# Fitting a nanobody to a DnaA C-terminal domain protein

How does a binder hold a surface that is both oily and charged? This site on the chromosomal replication initiator DnaA C-terminal domain-containing protein is mostly helical and mixes hydrophobic side chains with glutamates and a few basic residues. Covering the oily parts risks stripping water from the charges beside them.

Target sequence: MCKSEIFAEILNLVGKETEVSTELILSSSKVTEVVDARSIVVFFLTEYGLYPEQIAALLHKTSASIRYLISTFESRKNTNKMIAIYLQNIRKSLENE

Starting nanobody (VHH): QVQLVESGGGLVQPGGSLRLSCAASGFNFFLRNMNWVRQPPGKGLEWVSGISAIADTTVYADSVEGRFTIIRDNDKKMVYLQMTSLKTEDTAVYYCAKDKGVGSPRRGGDYDHEGQGTQVTVSS

Predicted complex (target, then binder):
Amino acid sequence: MCKSEIFAEILNLVGKETEVSTELILSSSKVTEVVDARSIVVFFLTEYGLYPEQIAALLHKTSASIRYLISTFESRKNTNKMIAIYLQNIRKSLENE
Amino acid sequence: QVQLVESGGGLVQPGGSLRLSCAASGFNFFLRNMNWVRQPPGKGLEWVSGISAIADTTVYADSVEGRFTIIRDNDKKMVYLQMTSLKTEDTAVYYCAKDKGVGSPRRGGDYDHEGQGTQVTVSS
């Protein structure tokens, strides 16, 4: 299914750009840098049209935790200005695929 | 290199049906929204329809909504346009177009490559 392929590509690109391992992104870690990377994965999955329930299934999280990451993303971008740079670089990579 | 090869055009009477096909290669098809655009005689390109990479969300120009259906087969890297209730104003060269945008398709698309096109002529 192309959803799992899109997920794998986004996960790999986010891991490379943020220098947070894909294993950590998928873990239960609450370290700020890891949660920032996980939030970026969730952001791009919503851009591709996935709903929180589908994202939760891919990440092995609850729908509530995914909705939390979505709802707090703008605040997170304001706290860590590097996130905007990561988004720009990852978007360019996706557009060049 | 990006290749898009359209087929399935032809001459059809008003009220008739046609199905256009597009074979895609040379890019990551799974990451791309895809579009159909058309060029009526003596006019510029007109966006017809778009389909999302993964959710099969579809968008249509007002002039074709309810009559045309865009479909994709990701395993075969194919895009189709099922056209019904054809009108003389649907006469055009139809092009399959690769979208360069990320995310859900927009009305009007954001495409950067087209194929050579396939002619659809609707005439009594």

Numbering runs sequentially along each chain and follows no antibody scheme. All structures and binding outcomes here are computed predictions, not measurements. Each variant is made from the best design so far and compared with it.

## G to D at position 103

Binder G103 grazes target E47 and Y48. How does aspartate here change affinity?

Prediction: It probably lowers it, so glycine stays. No reliable pose emerges, but a carboxylate near target E47 could be repelled.

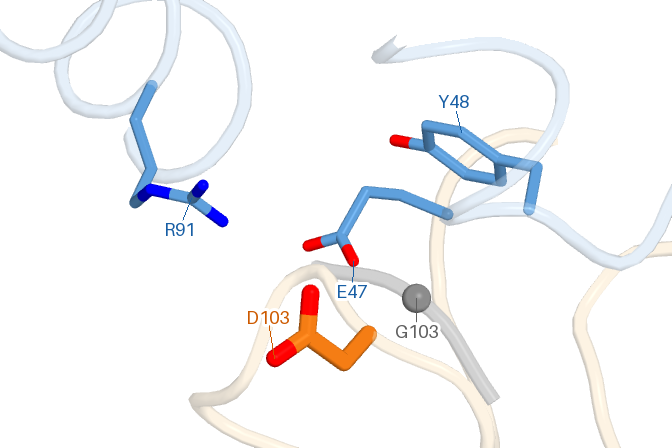
G to D at position 103, laid onto the earlier pose, with the old residue gray, the new one orange and target E47, Y48 and R91 blue. Only one of the repeated predictions is pictured each time, with dashes for its possible hydrogen bonds; the text counts only contacts that most of the models share.

## N to R at position 28, I to T at position 54, G to F at position 103

Binder N28 brushes target E97, I54 rests against target C2, K3 and L50, and G103 skims target E47 and Y48. Would these mutations hurt binding?

Prediction: Yes, they are predicted to hurt, and the set is dropped. The pose is uncertain. Phenylalanine may crowd the space glycine occupied, but no mutation can be singled out.

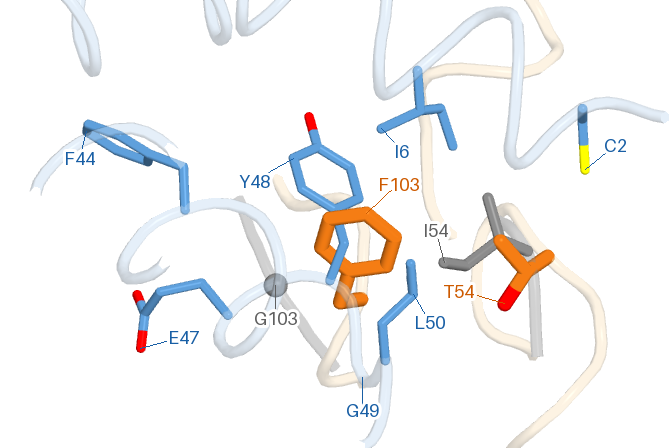
I to T at position 54 and G to F at position 103, overlaid on the earlier pose near target C2, E47, Y48 and L50.

## F to M at position 30

Binder F30 lies against target E5. True or false: methionine here changes binding very little?

Prediction: False; modelled binding deteriorates, and F30 stays. There is no dependable pose, though a flexible chain may cover this helix less well than a flat ring.

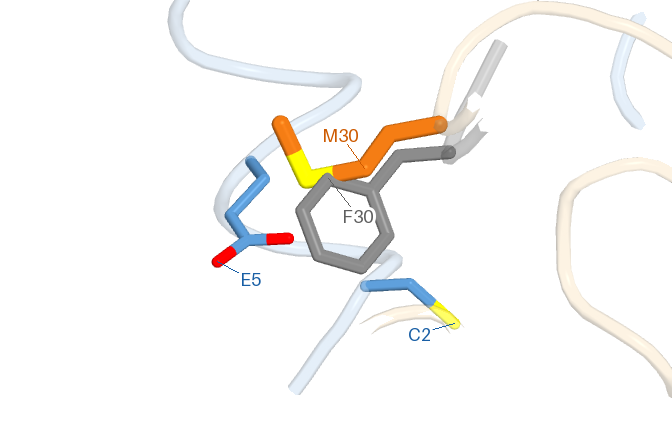
F to M at position 30, beside target C2 and E5.

## F to V at position 30

Valine replaces the same binder ring beside target E5. Is the effect on affinity positive, negative or null?

Prediction: Likely negative, again with an unsettled pose. F30 is kept, perhaps favored because a short, branched side chain cannot reach as far.

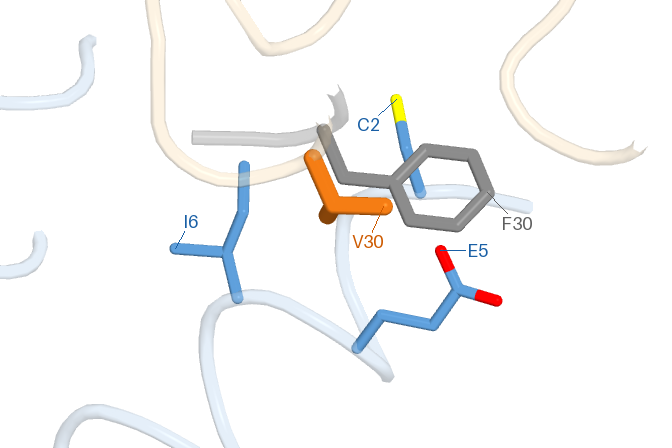
F to V at position 30, near target C2, E5 and I6.

## I to T at position 54, A to G at position 55, G to R at position 101

Binder I54 contacts target C2, K3 and L50, while binder A55 and G101 have no steady partners. Is this combination an upgrade for binding?

Prediction: Yes, it is a predicted upgrade, and all three mutations carry forward. T54 sits against target K3, G55 makes no lasting contact, and R101 just reaches target E95. Elsewhere, binder D56 gains a salt bridge to target K3, and binder N28 a backbone hydrogen bond to target E97. Binder R32 loses its bonds to target L94 and E97, and binder V102 leaves target Y48. Better charge pairing may outweigh those losses, though the credit belongs to the set.

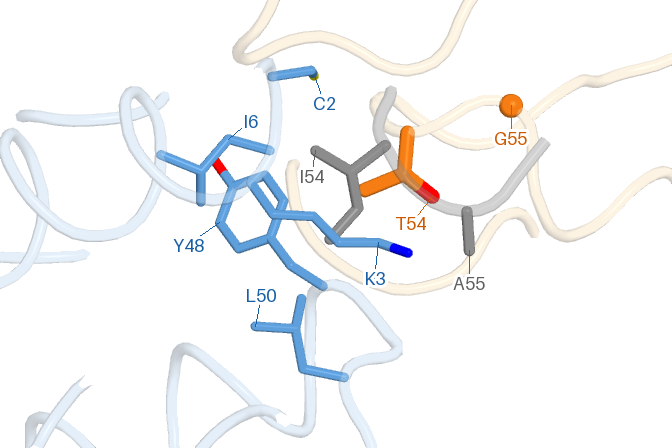
I to T at position 54 and A to G at position 55, near target C2, K3 and L50.

## L to F at position 31

Binder L31 nestles among target I6, E9, L94 and E97, and its backbone hydrogen-bonds to target Y48. Were the binder to carry phenylalanine here, how would it fare?

Prediction: Likely far worse, so L31 stays. No trustworthy pose results, and the rigid ring may be too bulky for this space.

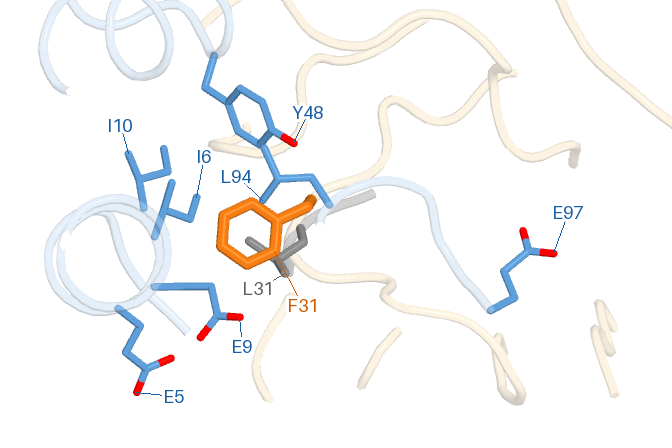
L to F at position 31, among target I6, E9, Y48 and L94.

## S to R at position 104

Binder S104 hydrogen-bonds to the backbone of target E47 through both its backbone and its hydroxyl. How does arginine change affinity?

Prediction: It probably raises it, and R104 is adopted. Only the backbone-to-backbone bond survives, so the contacts do not explain the gain. Longer-range attraction to the acidic surface might.

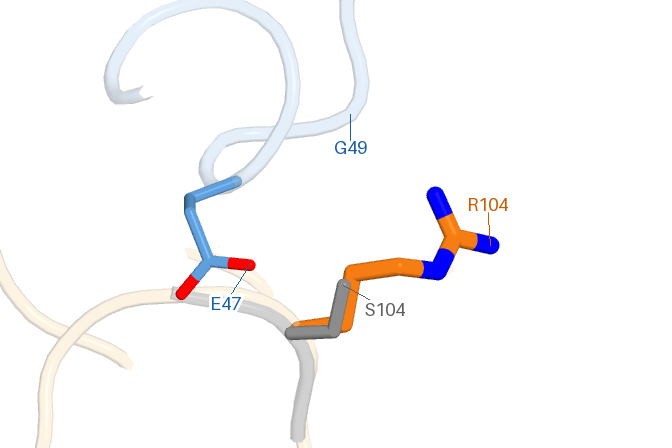
S to R at position 104, beside target E47 and G49.

## R to E at position 101

Binder R101 lightly touches target E95. Would glutamate here hurt how the binder sticks?

Prediction: Yes, it is predicted to hurt badly, and R101 remains. The pose is unresolved, but reversing the charge plausibly turns attraction to target E95 into repulsion.

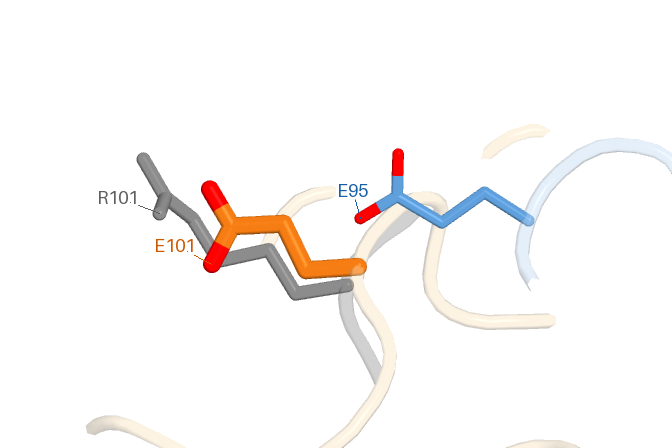
R to E at position 101, near target E95.

## F to L at position 30, K to D at position 98, K to R at position 100

Binder F30 leans on target E5, while binder K98 and K100 graze target E95. True or false: these mutations change binding very little?

Prediction: False; computed binding deteriorates sharply, with no credible pose, and none is kept. Losing the ring or placing an acid near target E95 could each contribute, but the effects cannot be separated.

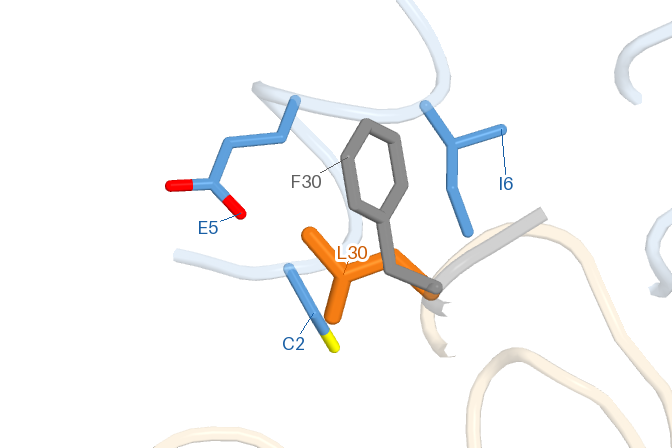
F to L at position 30, near target C2, E5 and I6.

## F to V at position 27

Binder F27 makes only glancing contact with target E97. Is the effect of valine on affinity positive, negative or null?

Prediction: Strongly negative in the model, so F27 stays. V27 has no steady target contact, and binder V102 regains target Y48. These small shifts do not explain so large a loss; the ring may support the binder's own loop.

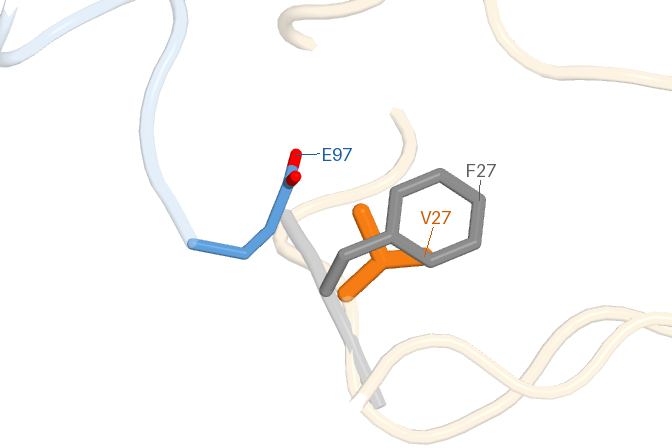
F to V at position 27, near target E97.

## D to W at position 56

Binder D56 forms a salt bridge with target K3. Is tryptophan an upgrade over the best design so far?

Prediction: No, it is a large predicted downgrade, and D56 is retained. The variant cannot be placed reliably. Tryptophan removes the charge that pairs with lysine and adds bulk, and either could matter.

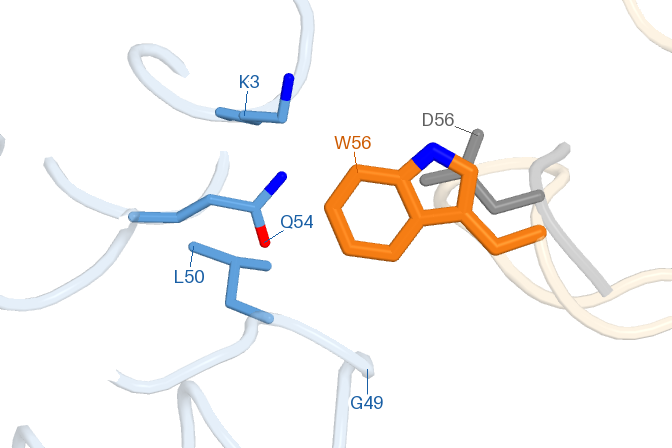
D to W at position 56, near target K3, L50 and Q54.

## L to N at position 31

Binder L31 fits against target I6, E9 and L94, with its backbone bonded to target Y48. How would a binder carrying asparagine here fare?

Prediction: Likely far worse, without a clear pose, and leucine stays. Asparagine is similar in size but polar, which suggests that this spot needs hydrophobic character.

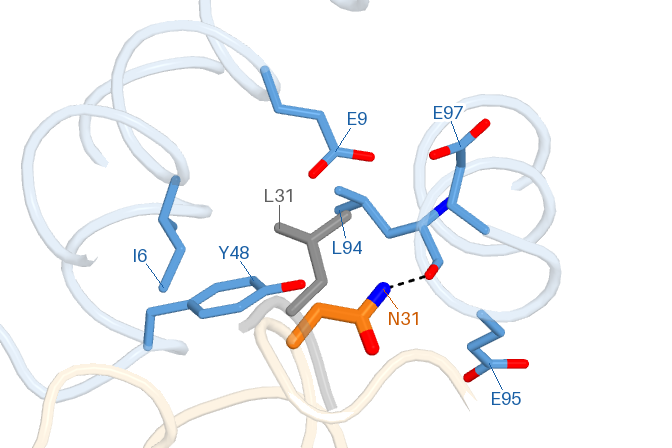
L to N at position 31, among target I6, E9, Y48 and L94.

## L to W at position 31

Tryptophan replaces the same binder leucine between target I6, E9 and L94. How does it change affinity?

Prediction: It probably lowers it greatly, and L31 is again retained. The pose is doubtful, but together with the phenylalanine result, this suggests that hydrophobicity cannot make up for excess size.

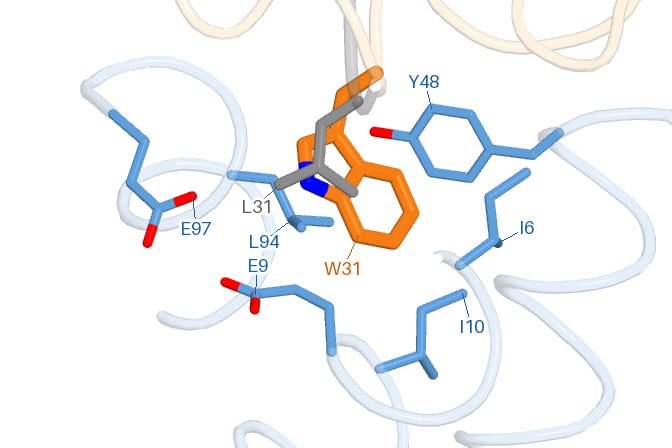
L to W at position 31, among target I6, E9, I10 and L94.

## R to N at position 101

Binder R101 sits just within reach of target E95. Would asparagine hurt binding?

Prediction: Yes, it is expected to hurt, so R101 stays. N101 still brushes target E95, but binder V102 loses its backbone hydrogen bond to that residue. A neutral side chain costs less than the acidic one did, consistent with a preference for positive charge.

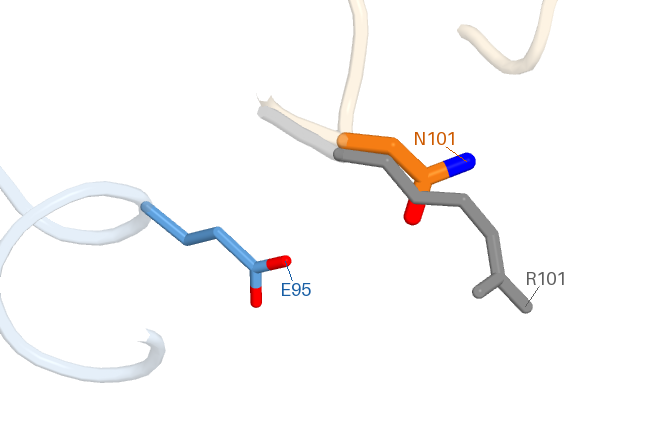
R to N at position 101, near target E95.

## R to K at position 32, V to I at position 102, R to P at position 104

Binder R32 lies against target E95 and bonds to its backbone. Binder V102 contacts target L94 and E95, bonding to the latter through its own backbone, and binder R104 shares a backbone hydrogen bond with target E47. True or false: these mutations change binding very little?

Prediction: False; modelled binding improves, and all three carry forward. K32 bonds to the backbone of target L94 and E95. I102 keeps valine's contacts and adds target F44, Y48 and R91. P104, which has no backbone NH, merely grazes target E47. Binder N28 also gains a hydrogen bond to target E97, and binder N74 meets target C2. Fuller hydrophobic packing may offset the lost bond, although this variant isolates no mutation.

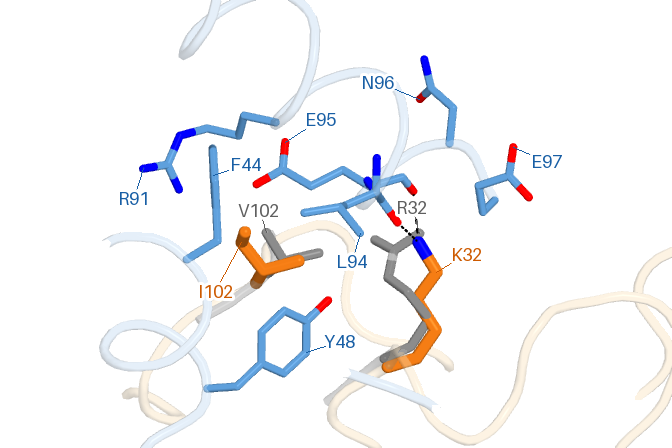
V to I at position 102 and R to K at position 32, with target F44, Y48, R91, L94 and E95.

## N to Y at position 28, L to T at position 31, T to V at position 54

Binder N28 touches and hydrogen-bonds to target E97. Binder L31 contacts target I6, E9, Y48 and L94, and binder T54 meets target C2 and K3. Is the combined effect on affinity positive, negative or null?

Prediction: Likely very negative, and the set is discarded. No convincing pose emerges. Earlier variants make the loss of L31 a suspect, but the other mutations may contribute.

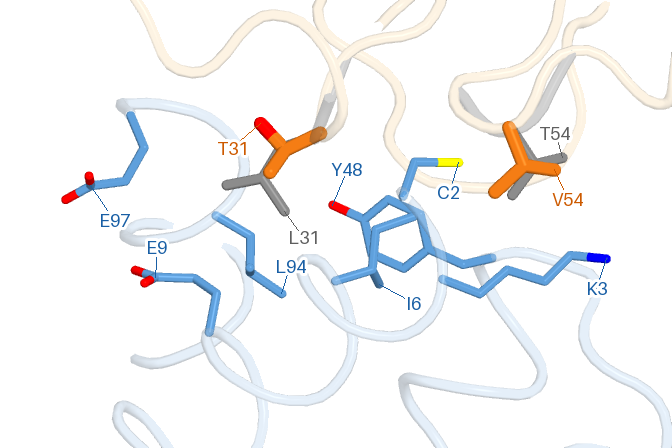
L to T at position 31 and T to V at position 54, overlaid on the earlier pose near target K3, I6, E9 and L94.

## N to R at position 28

Binder N28 rests against target E97, bonding through both backbone and side chain. Is arginine alone an upgrade for binding?

Prediction: Yes, it is a computed upgrade, and R28 is adopted. It forms a salt bridge with target E9, bonds to the backbone of target S93, N96 and E97, and still lies against E97. Binder K32 gains a bond to the backbone of target N96. Arginine's length and charge seem to let it bridge the target's first helix and its tail. The same mutation appeared in a losing combination on the starting design, so a group's result need not apply to each member.

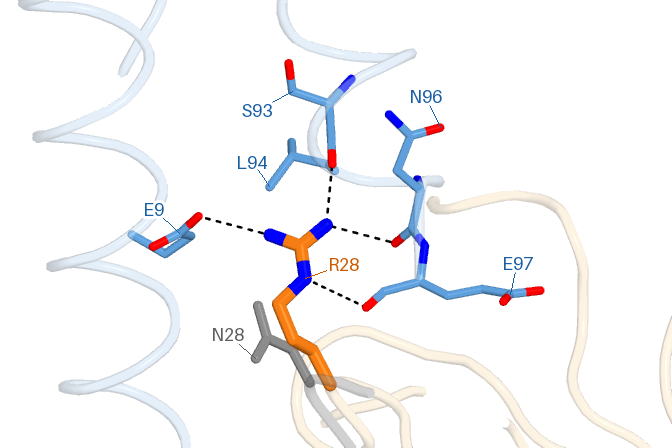
N to R at position 28, with target E9, S93, N96 and E97.

## R to N at position 28, K to W at position 32, I to H at position 102

Binder R28 links target E9 to the tail, K32 bonds to the backbone of target L94, E95 and N96, and I102 covers the patch around target F44 and Y48. With these mutations, how would the binder fare?

Prediction: Likely far worse, so none is kept. The pose is indeterminate. Removing two positive charges and a hydrophobic side chain probably disrupts several interactions at once.

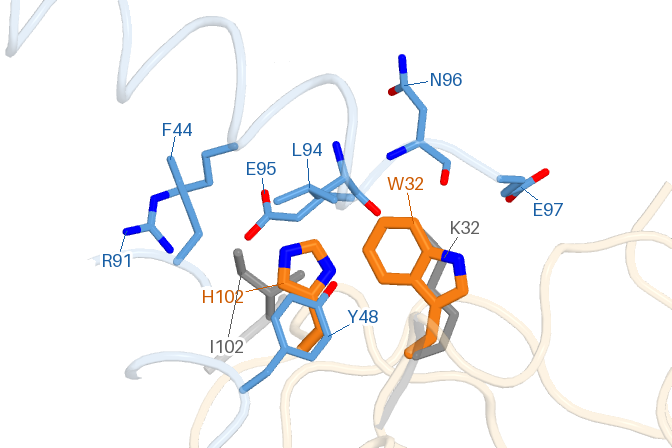
I to H at position 102 and K to W at position 32, overlaid on the earlier pose near target F44, Y48, L94 and E95.

## I to V at position 102

Binder I102 contacts target F44, Y48, R91, L94 and E95. How does valine change affinity?

Prediction: It probably lowers it, and I102 stays. V102 keeps target Y48, L94 and E95, including the hydrogen bond, but loses F44 and R91. This isolated change suggests that isoleucine's extra carbon provides useful reach.

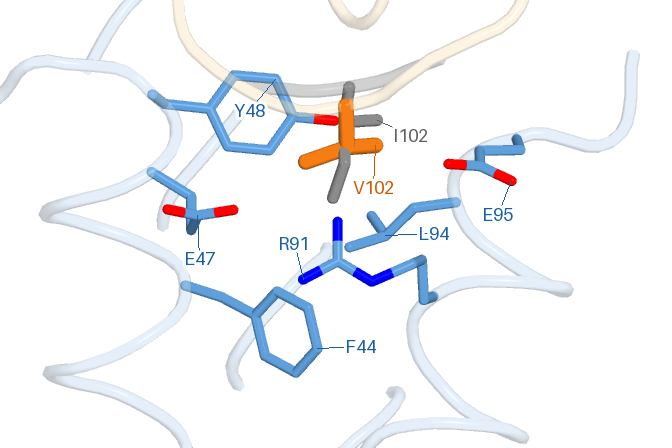
I to V at position 102, with target F44, Y48, R91 and L94.

## What does this target want from a binder?

The best design overall is the variant with the single mutation N to R at position 28, and it is predicted to bind far better than the start. Its accumulated changes are R28, K32, T54, G55, R101, I102 and P104, and its interface is modelled with confidence.

Final sequence: QVQLVESGGGLVQPGGSLRLSCAASGFRFFLKNMNWVRQPPGKGLEWVSGISATGDTTVYADSVEGRFTIIRDNDKKMVYLQMTSLKTEDTAVYYCAKDKRIGPPRRGGDYDHEGQGTQVTVSS

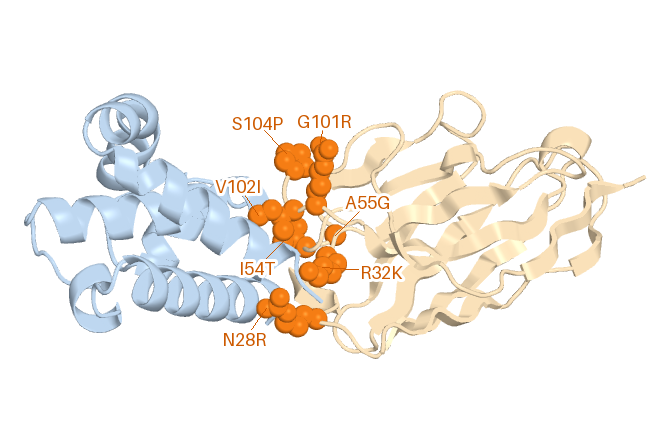
The final complex, with the target pale blue, the binder pale orange and the side chains that differ from the start as orange spheres.

The predictions favor a closely fitted hydrophobic center. Binder L31 sits against target E9 and L94, I102 reaches the patch around target F44 and Y48, and aromatic F30 covers target E5 and I6. The ring of binder F27, beside target E97, is also strongly preferred.

Around that center, they favor complementary charges: binder R28 for target E9 and the tail, K32 for the backbone of target L94 to N96, R101 near target E95, and D56 for target K3. Support for K32, T54, G55 and P104 is less direct, since each arrived with other mutations.

They argue against acids at binder positions 101 and 103, aromatic or polar replacements for L31, smaller nonaromatic residues at 27 and 30, a shorter side chain at 102, and trading the charge of D56 for a bulky ring.